**Biochemist:** How does a small protein grip a surface where greasy side chains lie among charged and polar ones? It has to cover the former without leaving the latter short of partners. Our target is a helix-turn-helix transcriptional regulator from Bacteroidales, possibly just one domain of it, and the binder is a 77-residue miniprotein.

Target sequence: MIQNKLFRDCLAAIPAEQKAEFDLSFGIAERISEILKAKRLIQKDFARLLNKRDSEISKWLTGRHNFTTQTIARIETALGSKLISIAH

Starting binder: SRESRAIDAVAAILRALMPEDKASDVRRRLFEKAERDRVARVTAEYDGMKFTAVVNRQGEVVLRVEAGGQPVYFRIN

Folding the sequences together gives this model.
Amino acid sequence: MIQNKLFRDCLAAIPAEQKAEFDLSFGIAERISEILKAKRLIQKDFARLLNKRDSEISKWLTGRHNFTTQTIARIETALGSKLISIAH
Amino acid sequence: SRESRAIDAVAAILRALMPEDKASDVRRRLFEKAERDRVARVTAEYDGMKFTAVVNRQGEVVLRVEAGGQPVYFRIN
Repeated sequence: MIQNKLFRDCLAAIPAEQKAEFDLSFGIAERISEILKAKRLIQKDFARLLNKRDSEISKWLTGRHNFTTQTIARIETALGSKLISIAH
Repeated sequence: SRESRAIDAVAAILRALMPEDKASDVRRRLFEKAERDRVARVTAEYDGMKFTAVVNRQGEVVLRVEAGGQPVYFRIN
């Protein structure tokens, strides 16, 4: 498809580091959302569990938040599930 | 609202990338999820691509596209 090819070419112009950063933040948010769904927890339950404001959780789940390793560890501990693993 | 305008903006972009009925379905599902959640997240597939649209109540939008196992992404604001 010419439209798909042009679209893909435009996106390929985005710097690789920027894409990688976004994929990390978006991927963590996606994983959290999957865990919440599996545990039948709504986003407000997650905020309460983490003792965080709803607005902070919204930033986390939108997929644009730069997570610290400390915050990742807190979320993993609170949910009892892994968000990330080290590649080998 | 900021959220509803953001959902309509995502739908407008998707109409350039997929058939109208599929883009309209994403729009409908985003509104449905927004009724239950502060962050609405919907996935759709078309033409070998996977689209993930995320909208929050502040009107922030993320659209992520994956094609052939490679992430190709687009961010609106």

**Structural biologist:** The site is largely helical, and the binder meets it mainly with its strands. All the structures and binding effects we discuss are computed, and none is measured. Each mutant is compared with the working design, meaning the best so far.

**Biochemist:** What does D37E/R75F do to the starting binder?

**Structural biologist:** Predicted binding is far stronger, and this becomes the working design. In a binder loop, D37 rests against target Q43; the longer glutamate also reaches target I42 and hydrogen-bonds to the Q43 backbone. On strand 4, R75 holds a positive charge near target R64. Phenylalanine keeps that contact without the charge and adds target F22. Better reach and less repulsion probably help, though the pair doesn't separate their contributions.

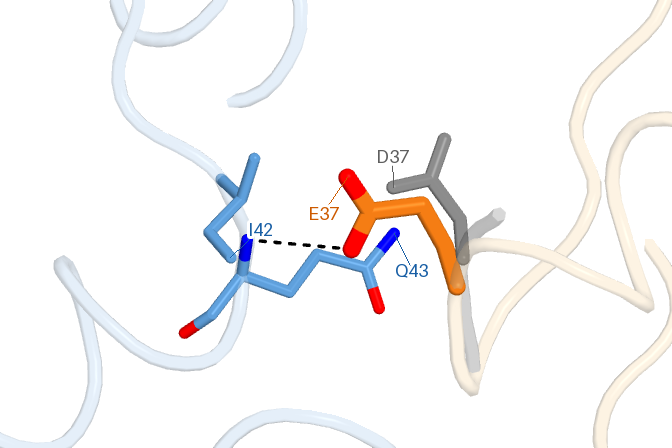
D37E beside target I42 and Q43, with the old side chain gray, the new one orange and target residues blue. Here and below, any dashes link polar atoms that lie close in one sampled model; the discussion ignores those that don't recur across predictions.

**Biochemist:** What about E37S at the same loop position?

**Structural biologist:** Predicted affinity falls sharply, so glutamate stays. Serine only grazes target Q43, giving up both the backbone hydrogen bond and the contact with target I42. It is polar, but apparently too short to span the gap.

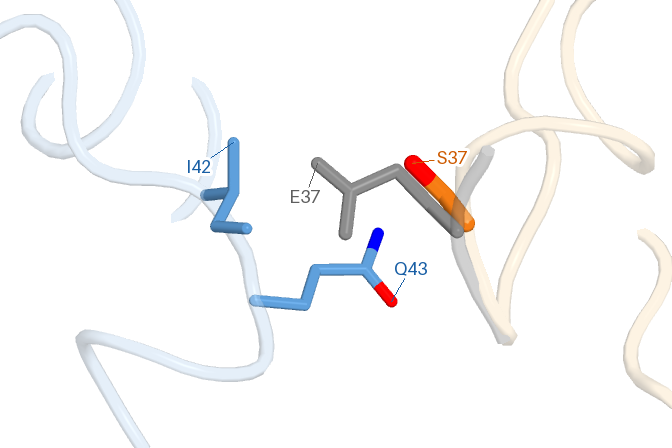
E37S with target I42 and Q43.

**Biochemist:** How does L17F, in the binder's first helix, fare?

**Structural biologist:** It is predicted to be beneficial and is carried forward. Leucine just brushes target N4, while phenylalanine has no consistent target partner in this model. The contacts therefore don't explain the gain.

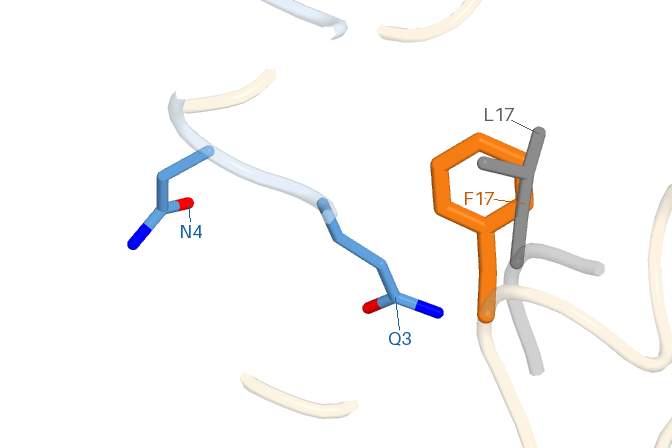
L17F with target Q3 and N4.

**Biochemist:** And V39N, on strand 1?

**Structural biologist:** That underperforms in silico, and we keep valine. V39 lies against target S58 and L61, with its backbone hydrogen-bonded to target Q43. Asparagine retains the packing and forms hydrogen bonds to target Q43, S58 and T62, but binder E37 loses its hold on I42 and Q43. An amide must shed water to enter an interface, and the new bonds may not repay both that cost and the disturbed loop.

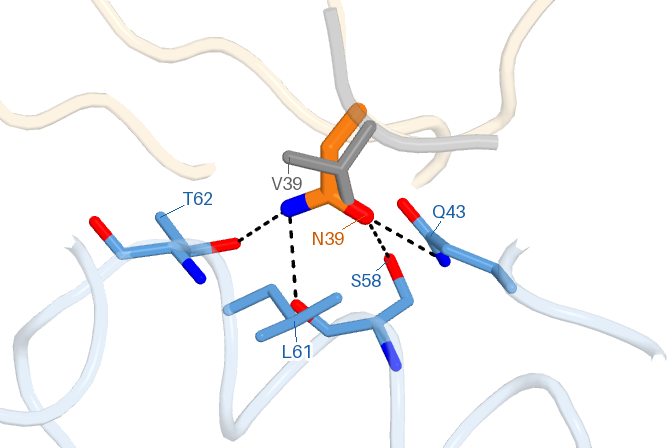
V39N among target Q43, S58, L61 and T62.

**Biochemist:** What happens with P71S, on strand 4?

**Structural biologist:** Predicted affinity rises, so serine joins the working design. The proline backbone hydrogen-bonds to target K19, whereas serine only skims target F7, L11, K19 and D23. Elsewhere, binder R41 gains a hydrogen bond to the target L61 backbone, and binder M49 and Q70 meet target N4 and I2, respectively. Proline restricts backbone geometry, so removing it may let the sheet settle better.

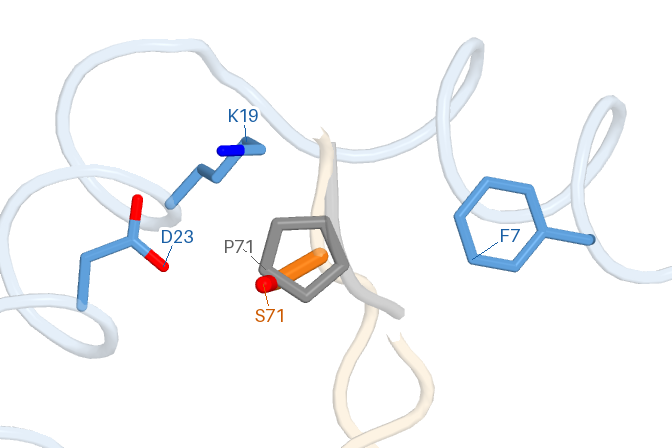
P71S near target F7, K19 and D23.

**Biochemist:** How about E37W/R41K?

**Structural biologist:** Predicted binding is weaker, and neither mutation is kept. Tryptophan still touches target I42 but loses Q43, including the backbone hydrogen bond. On strand 1, R41 lies along target E30 and S33 and hydrogen-bonds to S33 and the L61 backbone. Lysine exchanges all that for a salt bridge with E30. Its single amino group probably cannot replace arginine's broad hydrogen-bonding head, although either mutation could be responsible.

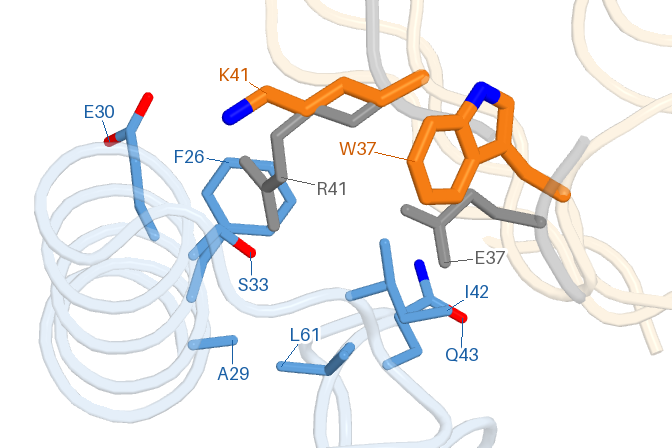
E37W/R41K with target residues including E30, S33, I42, Q43 and L61.

**Biochemist:** What comes of V62T/G68D?

**Structural biologist:** The pair is predicted to be neutral, leaving the working design unchanged. On strand 3, V62 contacts target F26, T62 and R64. Threonine keeps F26 and hydrogen-bonds to target R64 and the target T62 backbone. In a binder loop, G68 hardly reaches target I2, while aspartate bonds to its backbone and touches target M1. Binder R41 loses its bond to target L61, however, and binder Q70 leaves target I2 and F7, so gains and losses may cancel.

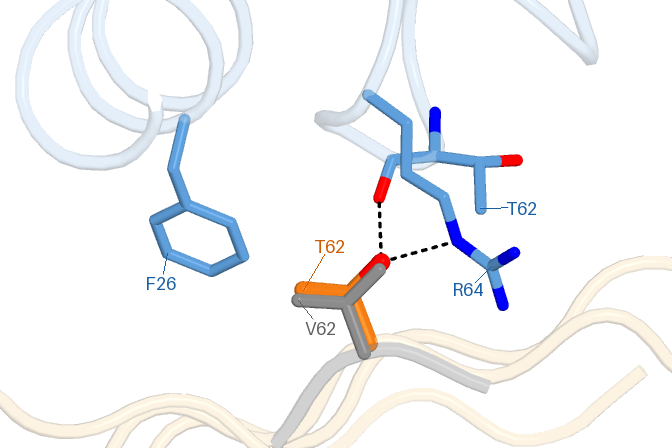
V62T with target F26, T62 and R64.

**Biochemist:** And A16L/A67G?

**Structural biologist:** Predicted affinity is about the same, so both alanines remain. On helix 1, leucine turns a glancing contact with target L6 into proper packing. On strand 3, glycine removes the methyl group that rests on target F7, while binder M49 picks up target I2 and F7. Hydrophobic contact seems to be redistributed with little net effect.

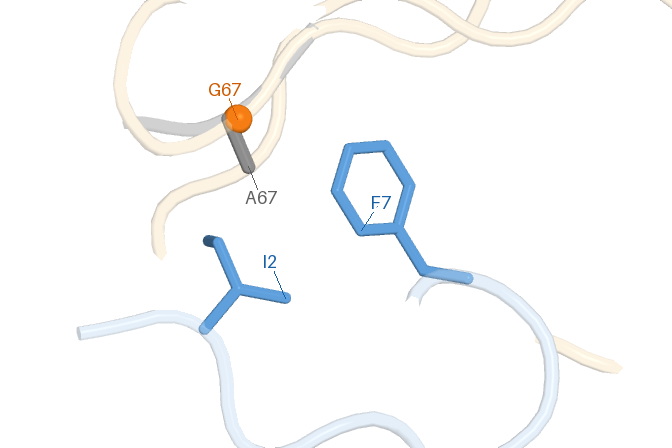
A67G near target I2 and F7.

**Biochemist:** What does V62T do by itself?

**Structural biologist:** It is predicted to be neutral and isn't adopted. Threonine, much like valine in shape, again preserves the contact with target F26 and bonds to target R64 and the target T62 backbone. Those hydrogen bonds may merely replace the ones its hydroxyl would make with water.

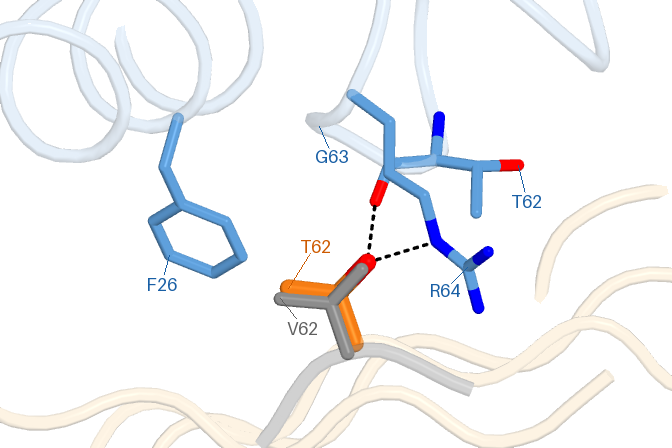
V62T alongside target F26, T62, G63 and R64.

**Biochemist:** Where does R41F/E66H come out?

**Structural biologist:** It is predicted to be strongly deleterious and is set aside. Phenylalanine spreads over target F26, A29, E30 and S33, but cannot make arginine's hydrogen bonds to S33 and the L61 backbone. The nearby binder loop also loses contacts with target Q43 and D54. Position 66, on strand 3, scarcely meets target F7 with either side chain. That makes R41F the likelier cause, though it isn't isolated here.

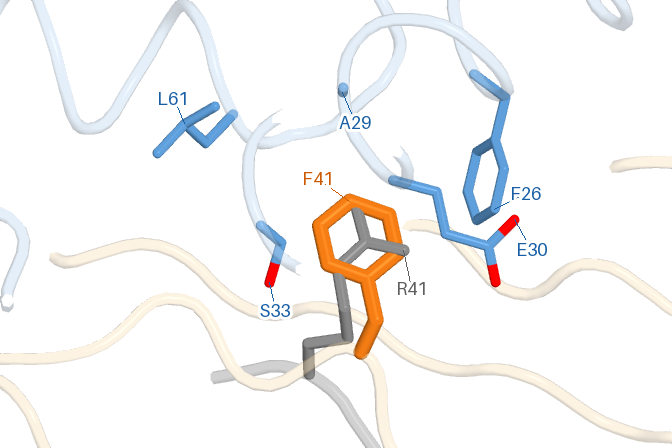
R41F with target F26, A29, E30, S33 and L61.

**Biochemist:** What is the result for R38P/V61A?

**Structural biologist:** This mutant outperforms the working design in silico and replaces it. Loop residue R38 touches target D54 and hydrogen-bonds to target S58 and, through its backbone, Q43. Proline simply sits against Q43. On strand 3, V61 has no stable target contact, and alanine only brushes target T62. Meanwhile, binder E60 gains a salt bridge with target K59, and the binder N77 backbone bonds to target R64. Proline may steady the loop, but the credit belongs to the pair.

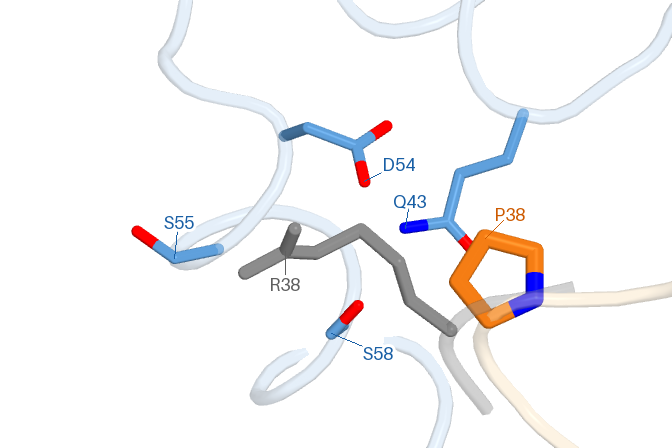
R38P with target Q43, D54, S55 and S58.

**Biochemist:** How does V62T behave in this background?

**Structural biologist:** Predicted binding is essentially unchanged, and valine stays. Threonine holds on to target F26 and bonds to the target T62 backbone, but lacks valine's contact with target R64. Either small, branched side chain appears to fit.

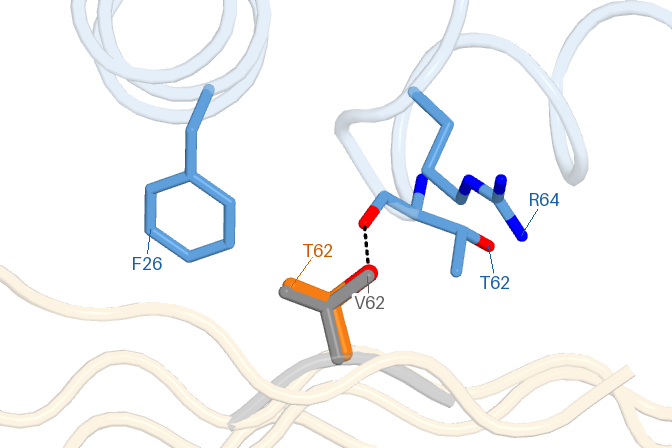
V62T next to target F26, T62 and R64.

**Biochemist:** What about Y73R, on strand 4?

**Structural biologist:** Predicted binding is much weaker, so tyrosine is retained. Y73 nestles against target F22, D23 and F26 and hydrogen-bonds to D23. Arginine keeps only F22 and forms no salt bridge with D23, despite its charge. A ring with a hydroxyl probably suits this patch because it serves aromatic and acidic neighbours together.

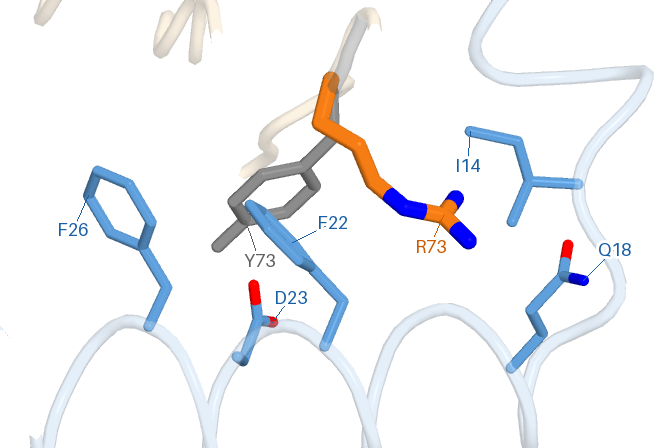
Y73R with target I14, Q18, F22, D23 and F26.

**Biochemist:** And T52V, on strand 2?

**Structural biologist:** It performs about equally in silico, and we stay with threonine. Both side chains lean on target F26. Swapping the hydroxyl for a methyl preserves the branched shape, which may be all this contact needs.

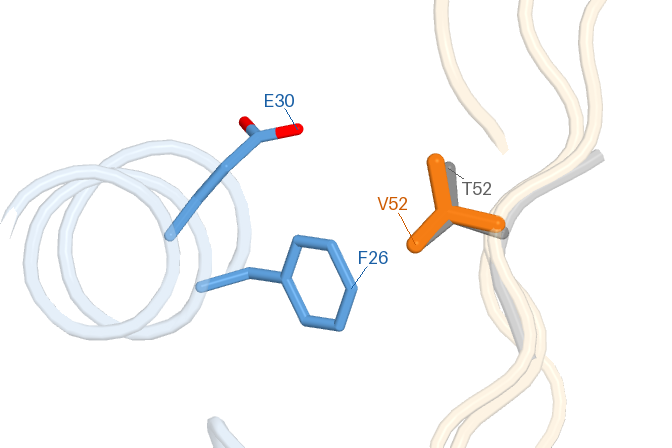
T52V beside target F26 and E30.

**Biochemist:** What does Q70M do on strand 4?

**Structural biologist:** Predicted affinity holds level, so glutamine remains. Q70 contacts target F7, L11 and K19, with a hydrogen bond to K19. Methionine keeps L11 and reaches target I2 while losing the others. The new nonpolar contact plausibly offsets what is given up.

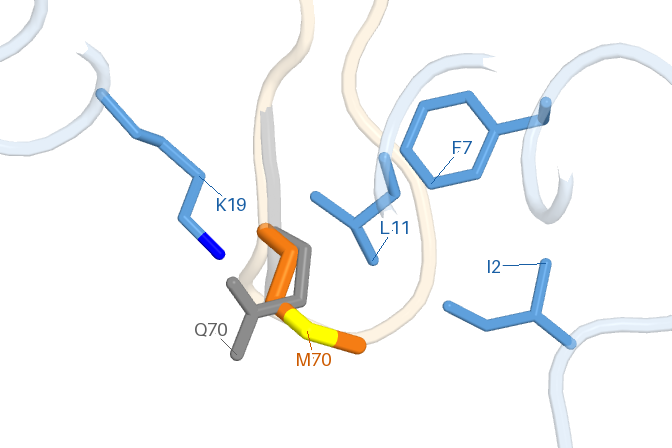
Q70M among target I2, F7, L11 and K19.

**Biochemist:** How does A67R/Y73E compare?

**Structural biologist:** It underperforms by a wide margin in silico, and neither mutation is carried forward. A67 touches target I2 and F7, whereas arginine keeps only F7. Glutamate at binder position 73 retains target F22 and forms a salt bridge with target K19, but loses F26 and puts a negative charge near D23, tyrosine's former hydrogen-bond partner. Binder F17 also leaves target N4 and F7. Given Y73R, losing tyrosine is a likely cause, though A67R may contribute.

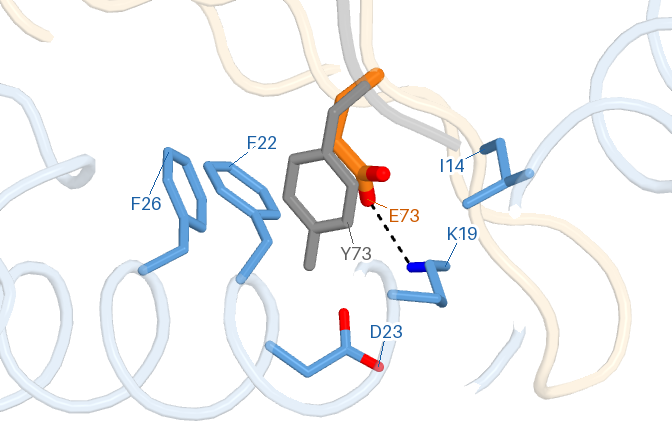
Y73E with target I14, K19, F22, D23 and F26.

**Biochemist:** Which design is best overall?

**Structural biologist:** The one carrying L17F/D37E/R38P/V61A/P71S/R75F. Its predicted binding is far stronger than the starting binder's, and its interface is modelled with confidence.

Its sequence is: SRESRAIDAVAAILRAFMPEDKASDVRRRLFEKAEREPVARVTAEYDGMKFTAVVNRQGEAVLRVEAGGQSVYFFIN

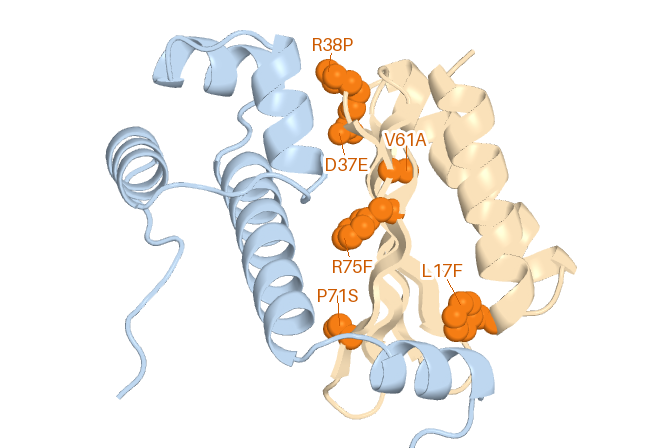
The final complex, with the target pale blue, the binder pale orange and side chains that differ from the start as orange spheres.

**Biochemist:** So what does this target want from a binder?

**Structural biologist:** The predictions favor a sheet covering its hydrophobic patches. Around target F22 and F26, that means tyrosine at binder position 73, which also bonds to target D23, and small branched residues at 52 and 62, where valine and threonine serve alike. Phenylalanine at 75 appears to suit target F22 and R64, though its gain is shared with D37E. Around target F7, the final model places binder F17, V65, A67, Q70 and V72, and serine is preferred to proline at 71.

Toward target S58 and L61, the predictions favor nonpolar valine at binder position 39 and, judging from paired mutants, hydrogen-bonding arginine at 41. They prefer glutamate to serine at 37, although its contacts don't persist in the final model, and favor proline at 38 together with alanine at 61. They argue against either charge at 73, an amide at 39 and, probably, a positive residue at 75 facing target R64. An added hydrogen bond or salt bridge is no guarantee of higher predicted affinity, especially when it displaces contacts already in place.